# Substitutions in a minibinder against a Tox-URI2 domain-containing protein

The target is a Tox-URI2 domain-containing protein from Bacillales.

Target sequence: MNHGYEIYTKSGGKKNVVKVGISAGRLNKNGSSRRANKQVRKWNKQAGYEKYKSRVVQKKLKGRSKALRWEQGHVNRVYLKKAKLNKHRRPTPQKWRWY

Starting minibinder: SEEEEEMREEAQAFVNFFMEQVKDAVKKLGKKVDVKNIVKKAKEYLIENGIIDAKKDKKLMKIFEKMLTKNLKKYKAAQ

Structure prediction before any mutation:
């Protein structure tokens, strides 16, 4: 059972998604992602302040194939909304070709 | 409602993305622009690339389709 998460920043009240991720790990009691929280702690330590936050966006992604499809789709979704994805490596957003 | 307003905001963000992608072609083609086909292709992209779930996001898709169609017709008419 997998979950999907975002890691984001807020600057001047404006949210920017920096990374989208998935994890097979169990959620914490409060519904947060252990994997996302570990990454946020690492990046905040490097930044020297509480710059990054995370949230679980999708729960109960059964199997790796479904989780990977969700990850690609969510990357595309936040990209269309102008997320910079500046800490995100893979998957990259999929281009629209309409002609 | 708050949920509906959030859907309209997201739909508007999607519309802005597609308008940026098609503006130059709409300007060049003018009256020859096939608005229905552009909207069809945009909807296919959203579904095929996992952005919108055809079953779970029916209301969002409906808002998006109406909004994109209106924006494309308006932009086409202004050319």
């Amino acid at each position: 059972m997998n979950h999907g998460y975002e890691i984001y920043t807020k600057s001047g009240g404006k949210k920017n998604v920096v990374k989208v991720g998935i994890s097979a790990g169990r959620l914490n009691k409060n519904g947060s992602s252990r994997r996302a929280n570990k990454q946020v702690r690492k990046w905040n330590k490097q930044a020297g302040y509480e710059k990054y936050k995370s949230r679980v966006v999708q729960k109960k992604l059964k199997g790796r194939s479904k989780a990977l499809r969700w990850e690609q789709g969510h990357v595309n979704r936040v990209y269309l909304k102008k997320a910079k994805l500046n800490k995100h490596r893979r998957p990259t957003p999929q281009k629209w070709r309409w002609y | 409602s708050e949920e509906e307003e959030e859907m309209r905001e997201e739909a508007q963000a999607f519309v802005n993305f597609f308008m940026e992608q098609v503006k130059d072609a709409v300007k060049k083609l003018g009256k020859k622009v096939d608005v229905k086909n552009i909207v069809k292709k945009a909807k296919e992209y959203l579904i095929e690339n996992g952005i919108i779930d055809a079953k779970k996001d029916k209301k969002l898709m409906k808002i998006f389709e109406k909004m994109l169609t209106k924006n494309l017709k308006k932009y086409k008419a202004a050319q």

All structures and effects on binding described here are computed predictions, not measurements.

1. The first candidate introduces A42K into the starting design, which serves as the initial reference. In helix 2 of the binder, A42 only grazes target W96. Predicted affinity falls, and the substitution is dropped. K42 makes marginal contact with target W98 and Y99, while binder F18, V22 and A25 lose their packing on target L80, W96 and W98, respectively. Binder K56 gains a hydrogen bond to target Q58 and binder D57 a salt bridge to target R77, but a long, charged side chain at 42 probably disturbs more valuable nonpolar packing.

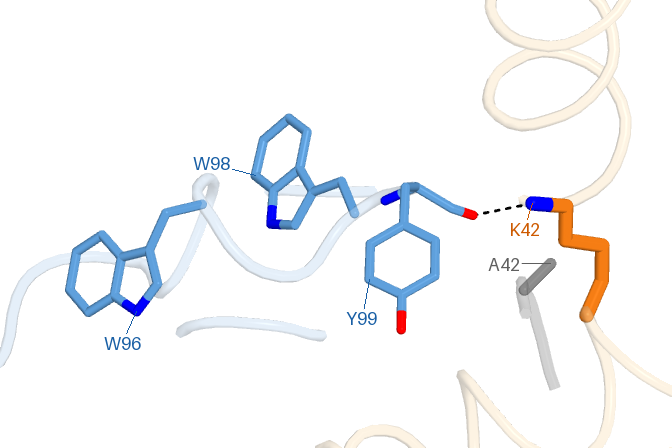
A42K near target W96, W98 and Y99, with the old side chain in gray, the new one in orange and target residues in blue. Throughout, dashed lines are the polar contacts of just the one model drawn; the discussion ignores those that don't recur across predictions.

2. K70A shortens a lysine in binder helix 3 that has no consistent contact with the target. The modelled interaction is essentially unchanged, and the reference keeps K70. Alanine makes no consistent contact either, which suggests that this position contributes little to the interface.

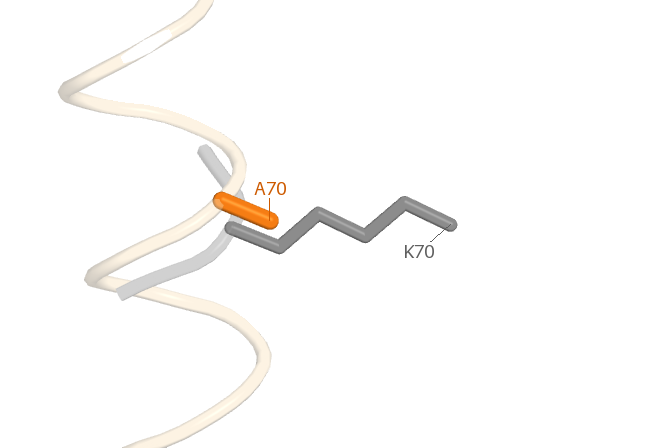
K70A, with no target residue close enough to be drawn.

3. I51L alters the binder loop after helix 2, where I51 packs against target N76, R77 and L80 and forms a backbone hydrogen bond with R77. The candidate is much less likely to bind, by the model, and is set aside. It has no reliable bound pose from which to read new contacts. Leucine matches isoleucine in size and hydrophobicity but branches one carbon farther from the backbone, so the site may depend on the exact shape of the side chain.

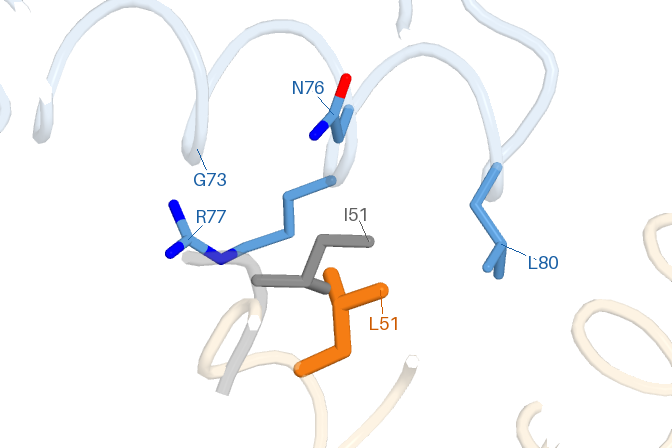
I51L beside target G73, N76, R77 and L80.

4. I51E places an acid at the same loop position, where isoleucine lies against target N76, R77 and L80. Predicted affinity falls sharply, and I51 stays. The model cannot place this binder with confidence. Although glutamate could in principle pair with target R77, it probably cannot replace the nonpolar packing of isoleucine, and burying its charge near target L80 would be costly.

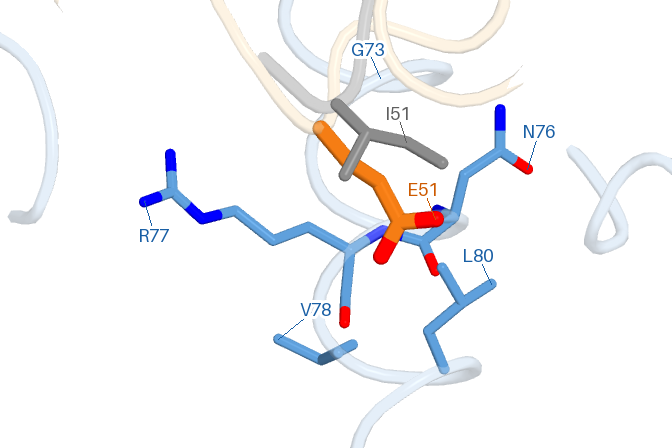
I51E laid onto the reference pose, with target G73, N76, R77, V78 and L80.

5. The next candidate carries F18R/D57W. In binder helix 1, F18 packs against target L80 and W96, while the binder loop residue D57 makes only slight contact with target R77. The pair is expected to hurt severely and is not kept. No dependable pose emerges. Arginine brings charge into a hydrophobic contact and tryptophan replaces a small acid with a bulky ring, so either substitution, or both, could be responsible.

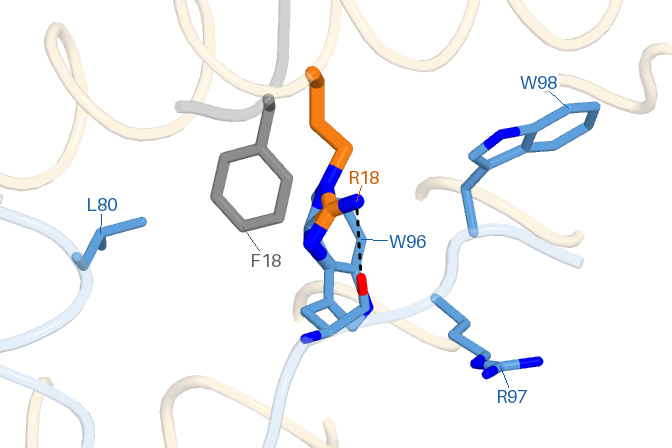
F18R, from the F18R/D57W candidate, near target L80, W96, R97 and W98.

6. I51F exchanges the binder isoleucine that contacts target N76, R77 and L80 for an aromatic residue. This candidate is expected to be a far weaker binder, so the reference stands. Its placement on the target is uncertain. Taken with the leucine and glutamate results, this suggests that hydrophobicity alone is insufficient and that the compact, β-branched shape of isoleucine suits the site.

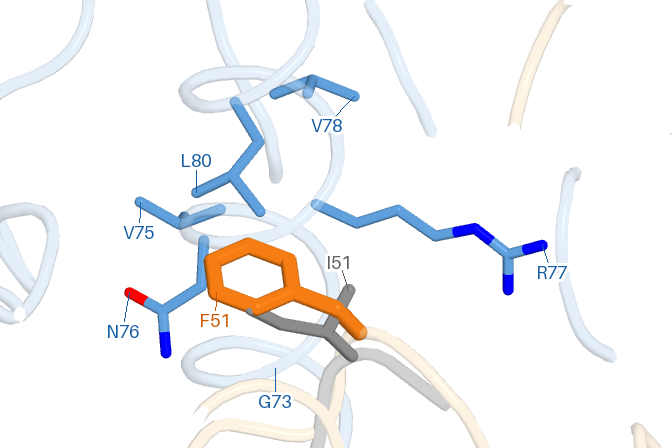
I51F laid onto the reference pose, with target G73, V75, N76, R77, V78 and L80.

7. K41W/N49I changes two residues in binder helix 2. K41 lightly touches target W96 and W98, while N49 packs against target Q94 and forms a backbone hydrogen bond with target N76. The modelled interaction gets weaker, and neither substitution is retained. W41 packs against W98, and I49 keeps the hydrogen bond and packs on N76, but no longer on Q94. Binder F18 and Y45 also lose their packing on target L80. These losses may outweigh the added aromatic contact, although the effects of the two substitutions cannot be separated.

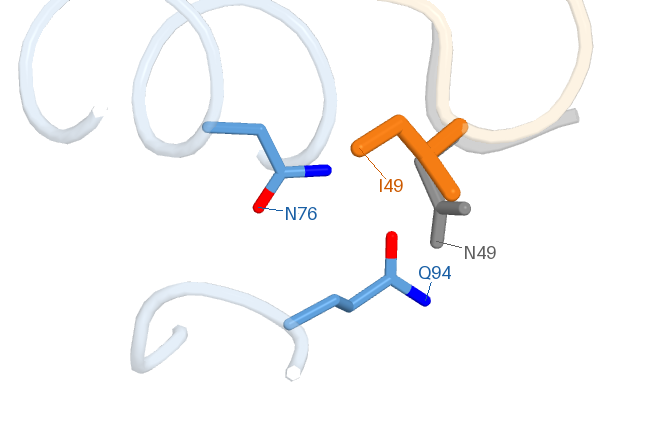
N49I, from the K41W/N49I candidate, with target N76 and Q94.

8. E10Q removes a negative charge from binder helix 1, where E10 forms salt bridges with target R77 and K81 and also packs against K81. Predicted affinity drops steeply, and the substitution is discarded. The model finds no convincing bound arrangement. Glutamine is nearly the same size as glutamate and can still form hydrogen bonds, so the likely cause is the loss of charge pairing with this basic patch.

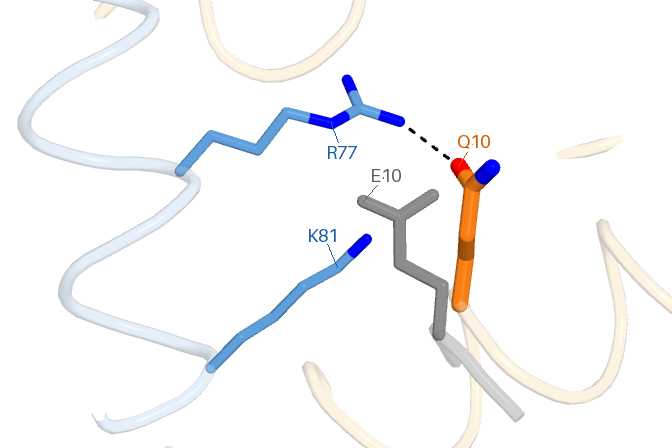
E10Q opposite target R77 and K81.

9. F14L acts one helical turn along the binder, where F14 packs against target R77, L80 and K81. By the model, the candidate is far less likely to bind, and the reference is unchanged. No trustworthy pose is available. A broad aromatic ring can cover both L80 and the aliphatic stems of the basic residues, a surface that the smaller leucine probably cannot span.

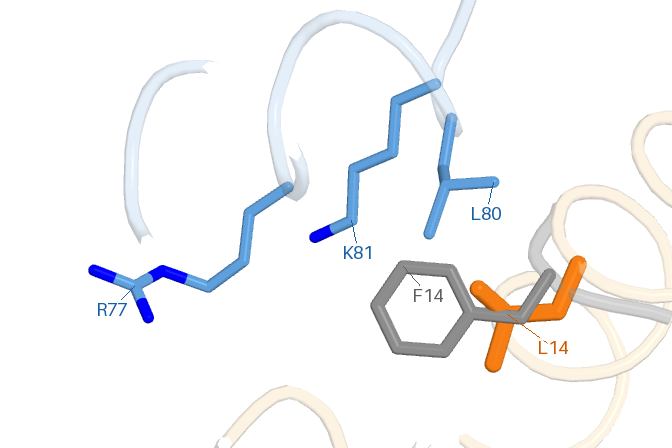
F14L with target R77, L80 and K81.

10. N49H replaces the asparagine at the end of binder helix 2, which packs on target Q94 and has a backbone hydrogen bond with target N76. The candidate is expected to be a stronger binder and becomes the reference. H49 preserves these contacts and adds a hydrogen bond to Q94. The imidazole ring offers both a packing surface and polar atoms, which plausibly suits a glutamine partner. The isoleucine tried in candidate 7 has no such polar group.

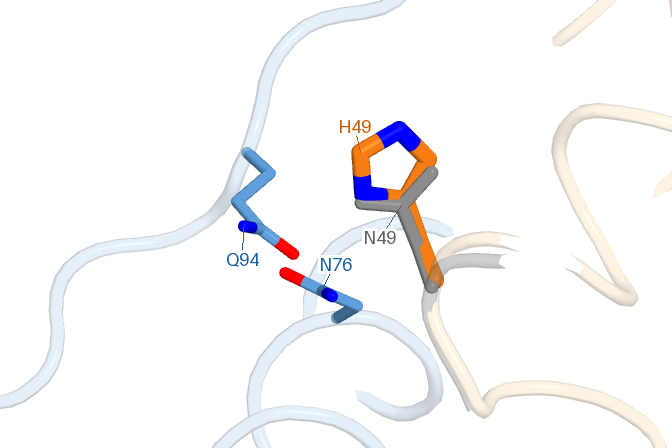
N49H with target N76 and Q94.

11. F18M, made on the new reference, replaces the binder helix 1 ring that packs against target L80 and W96. Predicted affinity rises, and M18 is carried forward with H49. Methionine packs on W96 but gives up L80. Elsewhere, binder A42 now packs on W96, and binder Q21 gains a backbone hydrogen bond with target W98. A flexible side chain that remains nonpolar may let the surrounding residues settle more closely around the target tryptophans.

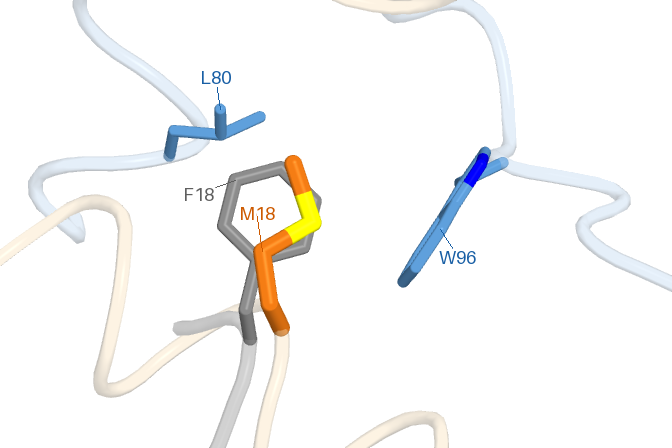
F18M near target L80 and W96.

12. E10D/F14T shortens two side chains in binder helix 1. E10 pairs with the charges of target R77 and K81, and F14 lies against those residues and target L80. The modelled interaction gets much weaker, and the pair is rejected. The binder has no well-defined position on the target. Loss of the ring at 14 is a plausible cause, given the F14L result, but this candidate alone cannot exclude an effect of the shorter acid.

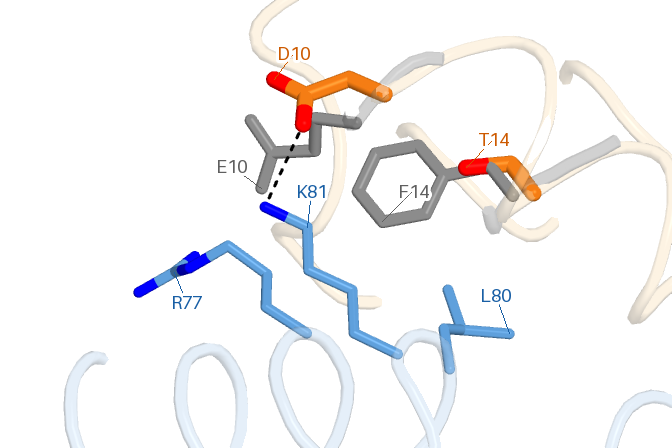
E10D/F14T with target R77, L80 and K81.

13. Y45F/D57E removes a hydroxyl from binder helix 2 and lengthens a loop acid. Y45 packs against target L80, K95 and W96 and hydrogen bonds to the backbone of target Q94, while D57 only brushes target R77. The combination is expected to help, and this candidate becomes the reference. F45 loses the hydrogen bond but keeps the packing and extends it to Q94, and E57 forms a salt bridge with R77. Binder A25 and L29 gain packing on target Y99 and binder K31 on target W98, although binder Q21 loses its hydrogen bond with W98. The longer reach of glutamate and a closer fit of the ring may both contribute, but neither substitution is tested alone.

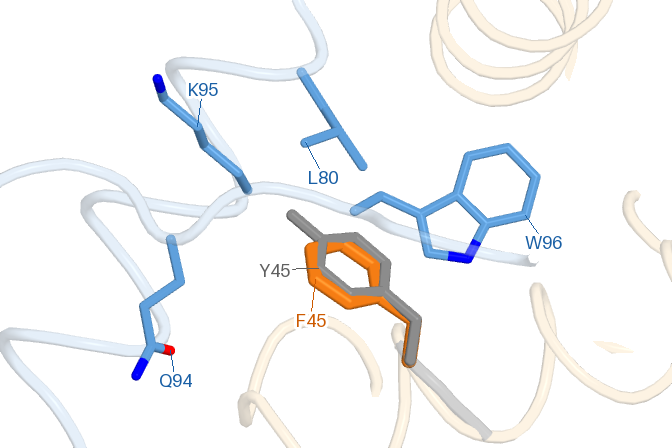
Y45F, from the Y45F/D57E candidate, with target L80, Q94, K95 and W96.

14. L46K puts a charge in binder helix 2, at a leucine that makes only marginal contact with target L80. A large fall in predicted affinity follows, so L46 is retained. The binder shifts on the target, leaving K46 just grazing target Q94. Binder E48 gains packing and a salt bridge with target R69, and binder H49 a backbone hydrogen bond with target R77, but binder E10, A13 and F14 all lose their packing on target K81. The leucine may matter indirectly, by supporting the binder's own hydrophobic packing and keeping its helices aligned with the target.

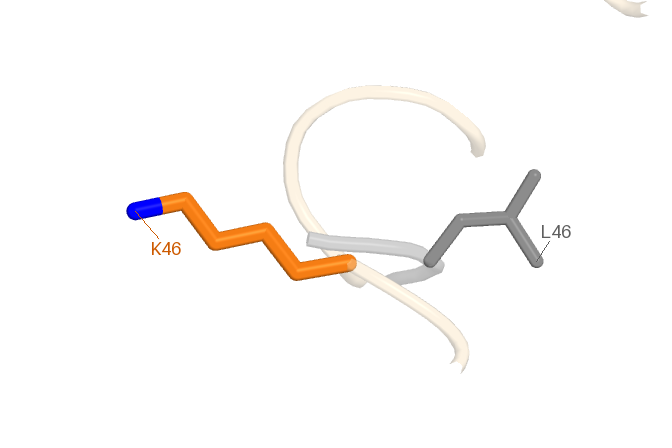
L46K with the reference binder laid onto the candidate's pose and no target residue close enough to be drawn.

15. E10D now appears alone, shortening the binder acid that forms salt bridges with target R77 and K81. Predicted affinity stays about level, and the reference keeps E10. Aspartate preserves the salt bridges and the packing on K81, while binder F17 gains contact with target W96. Alongside E10Q, this suggests that charge matters more than length here. It also points to F14T as the main problem in candidate 12, although that candidate was built on an earlier reference.

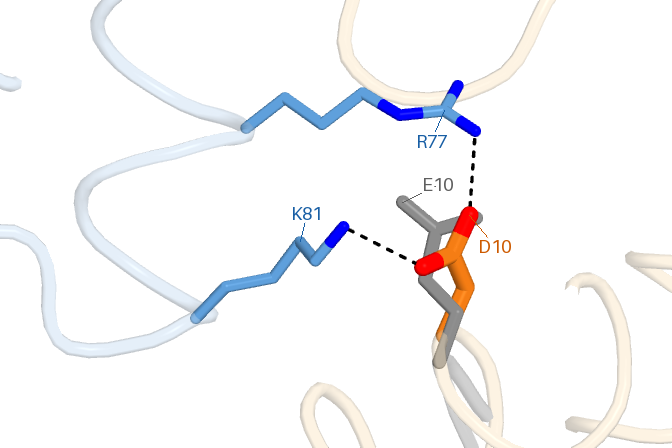
E10D with target R77 and K81.

16. E57Y substitutes an aromatic residue for the binder loop glutamate that forms a salt bridge with target R77. The candidate is expected to be a weaker binder and is not adopted. Y57 has no persistent contact with the target. Losing the charge pair with nothing in its place is the simplest explanation, and it supports a contribution from E57 in candidate 13 without establishing one for F45.

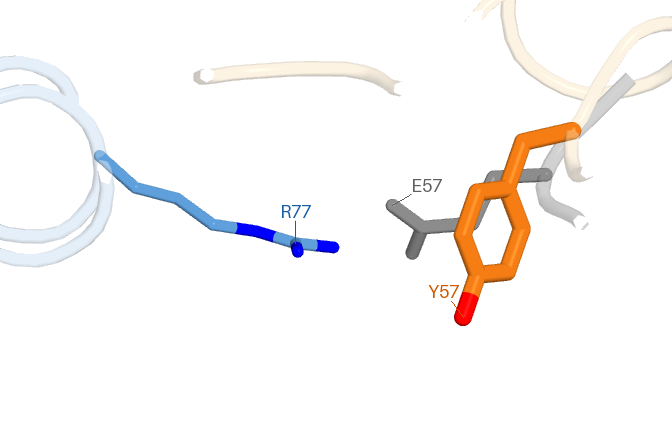
E57Y near target R77.

17. F14Y/K31V combines substitutions in binder helix 1 and the following loop. F14 packs against target R77, L80 and K81, and K31 against target W98 and Y99. The modelled interaction gets weaker, and the reference remains in place. Y14 and V31 keep the same packing partners, and binder G50 gains a backbone hydrogen bond with R77, but binder E10 and E57 both lose their salt bridges to that arginine. The added hydroxyl at 14 may disturb the arrangement around R77, though a contribution from K31V cannot be ruled out.

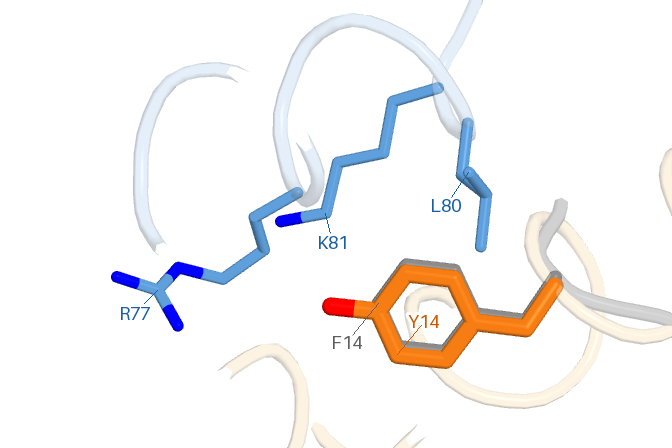
F14Y, from the F14Y/K31V candidate, with target R77, L80 and K81.

The best design overall is candidate 13, which carries F18M/Y45F/N49H/D57E relative to the start. It is expected to be a much stronger binder than the starting design, and its interface is modelled with confidence.

Final minibinder: SEEEEEMREEAQAFVNFMMEQVKDAVKKLGKKVDVKNIVKKAKEFLIEHGIIDAKKEKKLMKIFEKMLTKNLKKYKAAQ

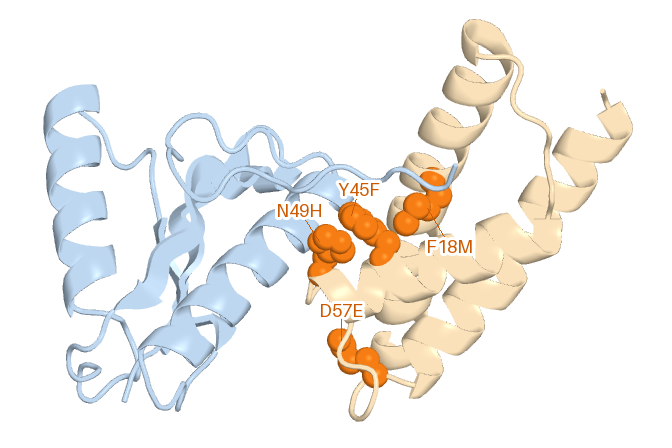
The final complex, with the target in pale blue, the binder in pale orange and the side chains that differ from the start as orange spheres.

The predictions favor a binder that covers target L80 and pairs acids with the basic residues around it. Binder position 10 needs a negative charge facing target R77 and K81, with glutamate and aspartate about equally suitable. Glutamate at binder position 57 also reaches R77, and binder E20, which is never varied, pairs with target K82. Phenylalanine at binder position 14 and isoleucine at 51 are the preferred packing residues against R77 and L80, and even leucine is a poor replacement at either.

On the target loop running from Q94 to Y99, the predictions favor mostly nonpolar packing, with a flexible methionine at binder position 18 and a small alanine at 42 against target W96. Binder V22, A25, L29, K31 and I38 help cover the aromatic patch of target W96, W98 and Y99. An aromatic ring at binder position 45 spans target L80 and this loop, and histidine at 49 supplies a hydrogen bond to target Q94. The changes to avoid are neutralizing the binder acids at 10 or 57, shrinking the ring at 14, reshaping or charging the side chain at 51, and placing lysine at 42 or 46.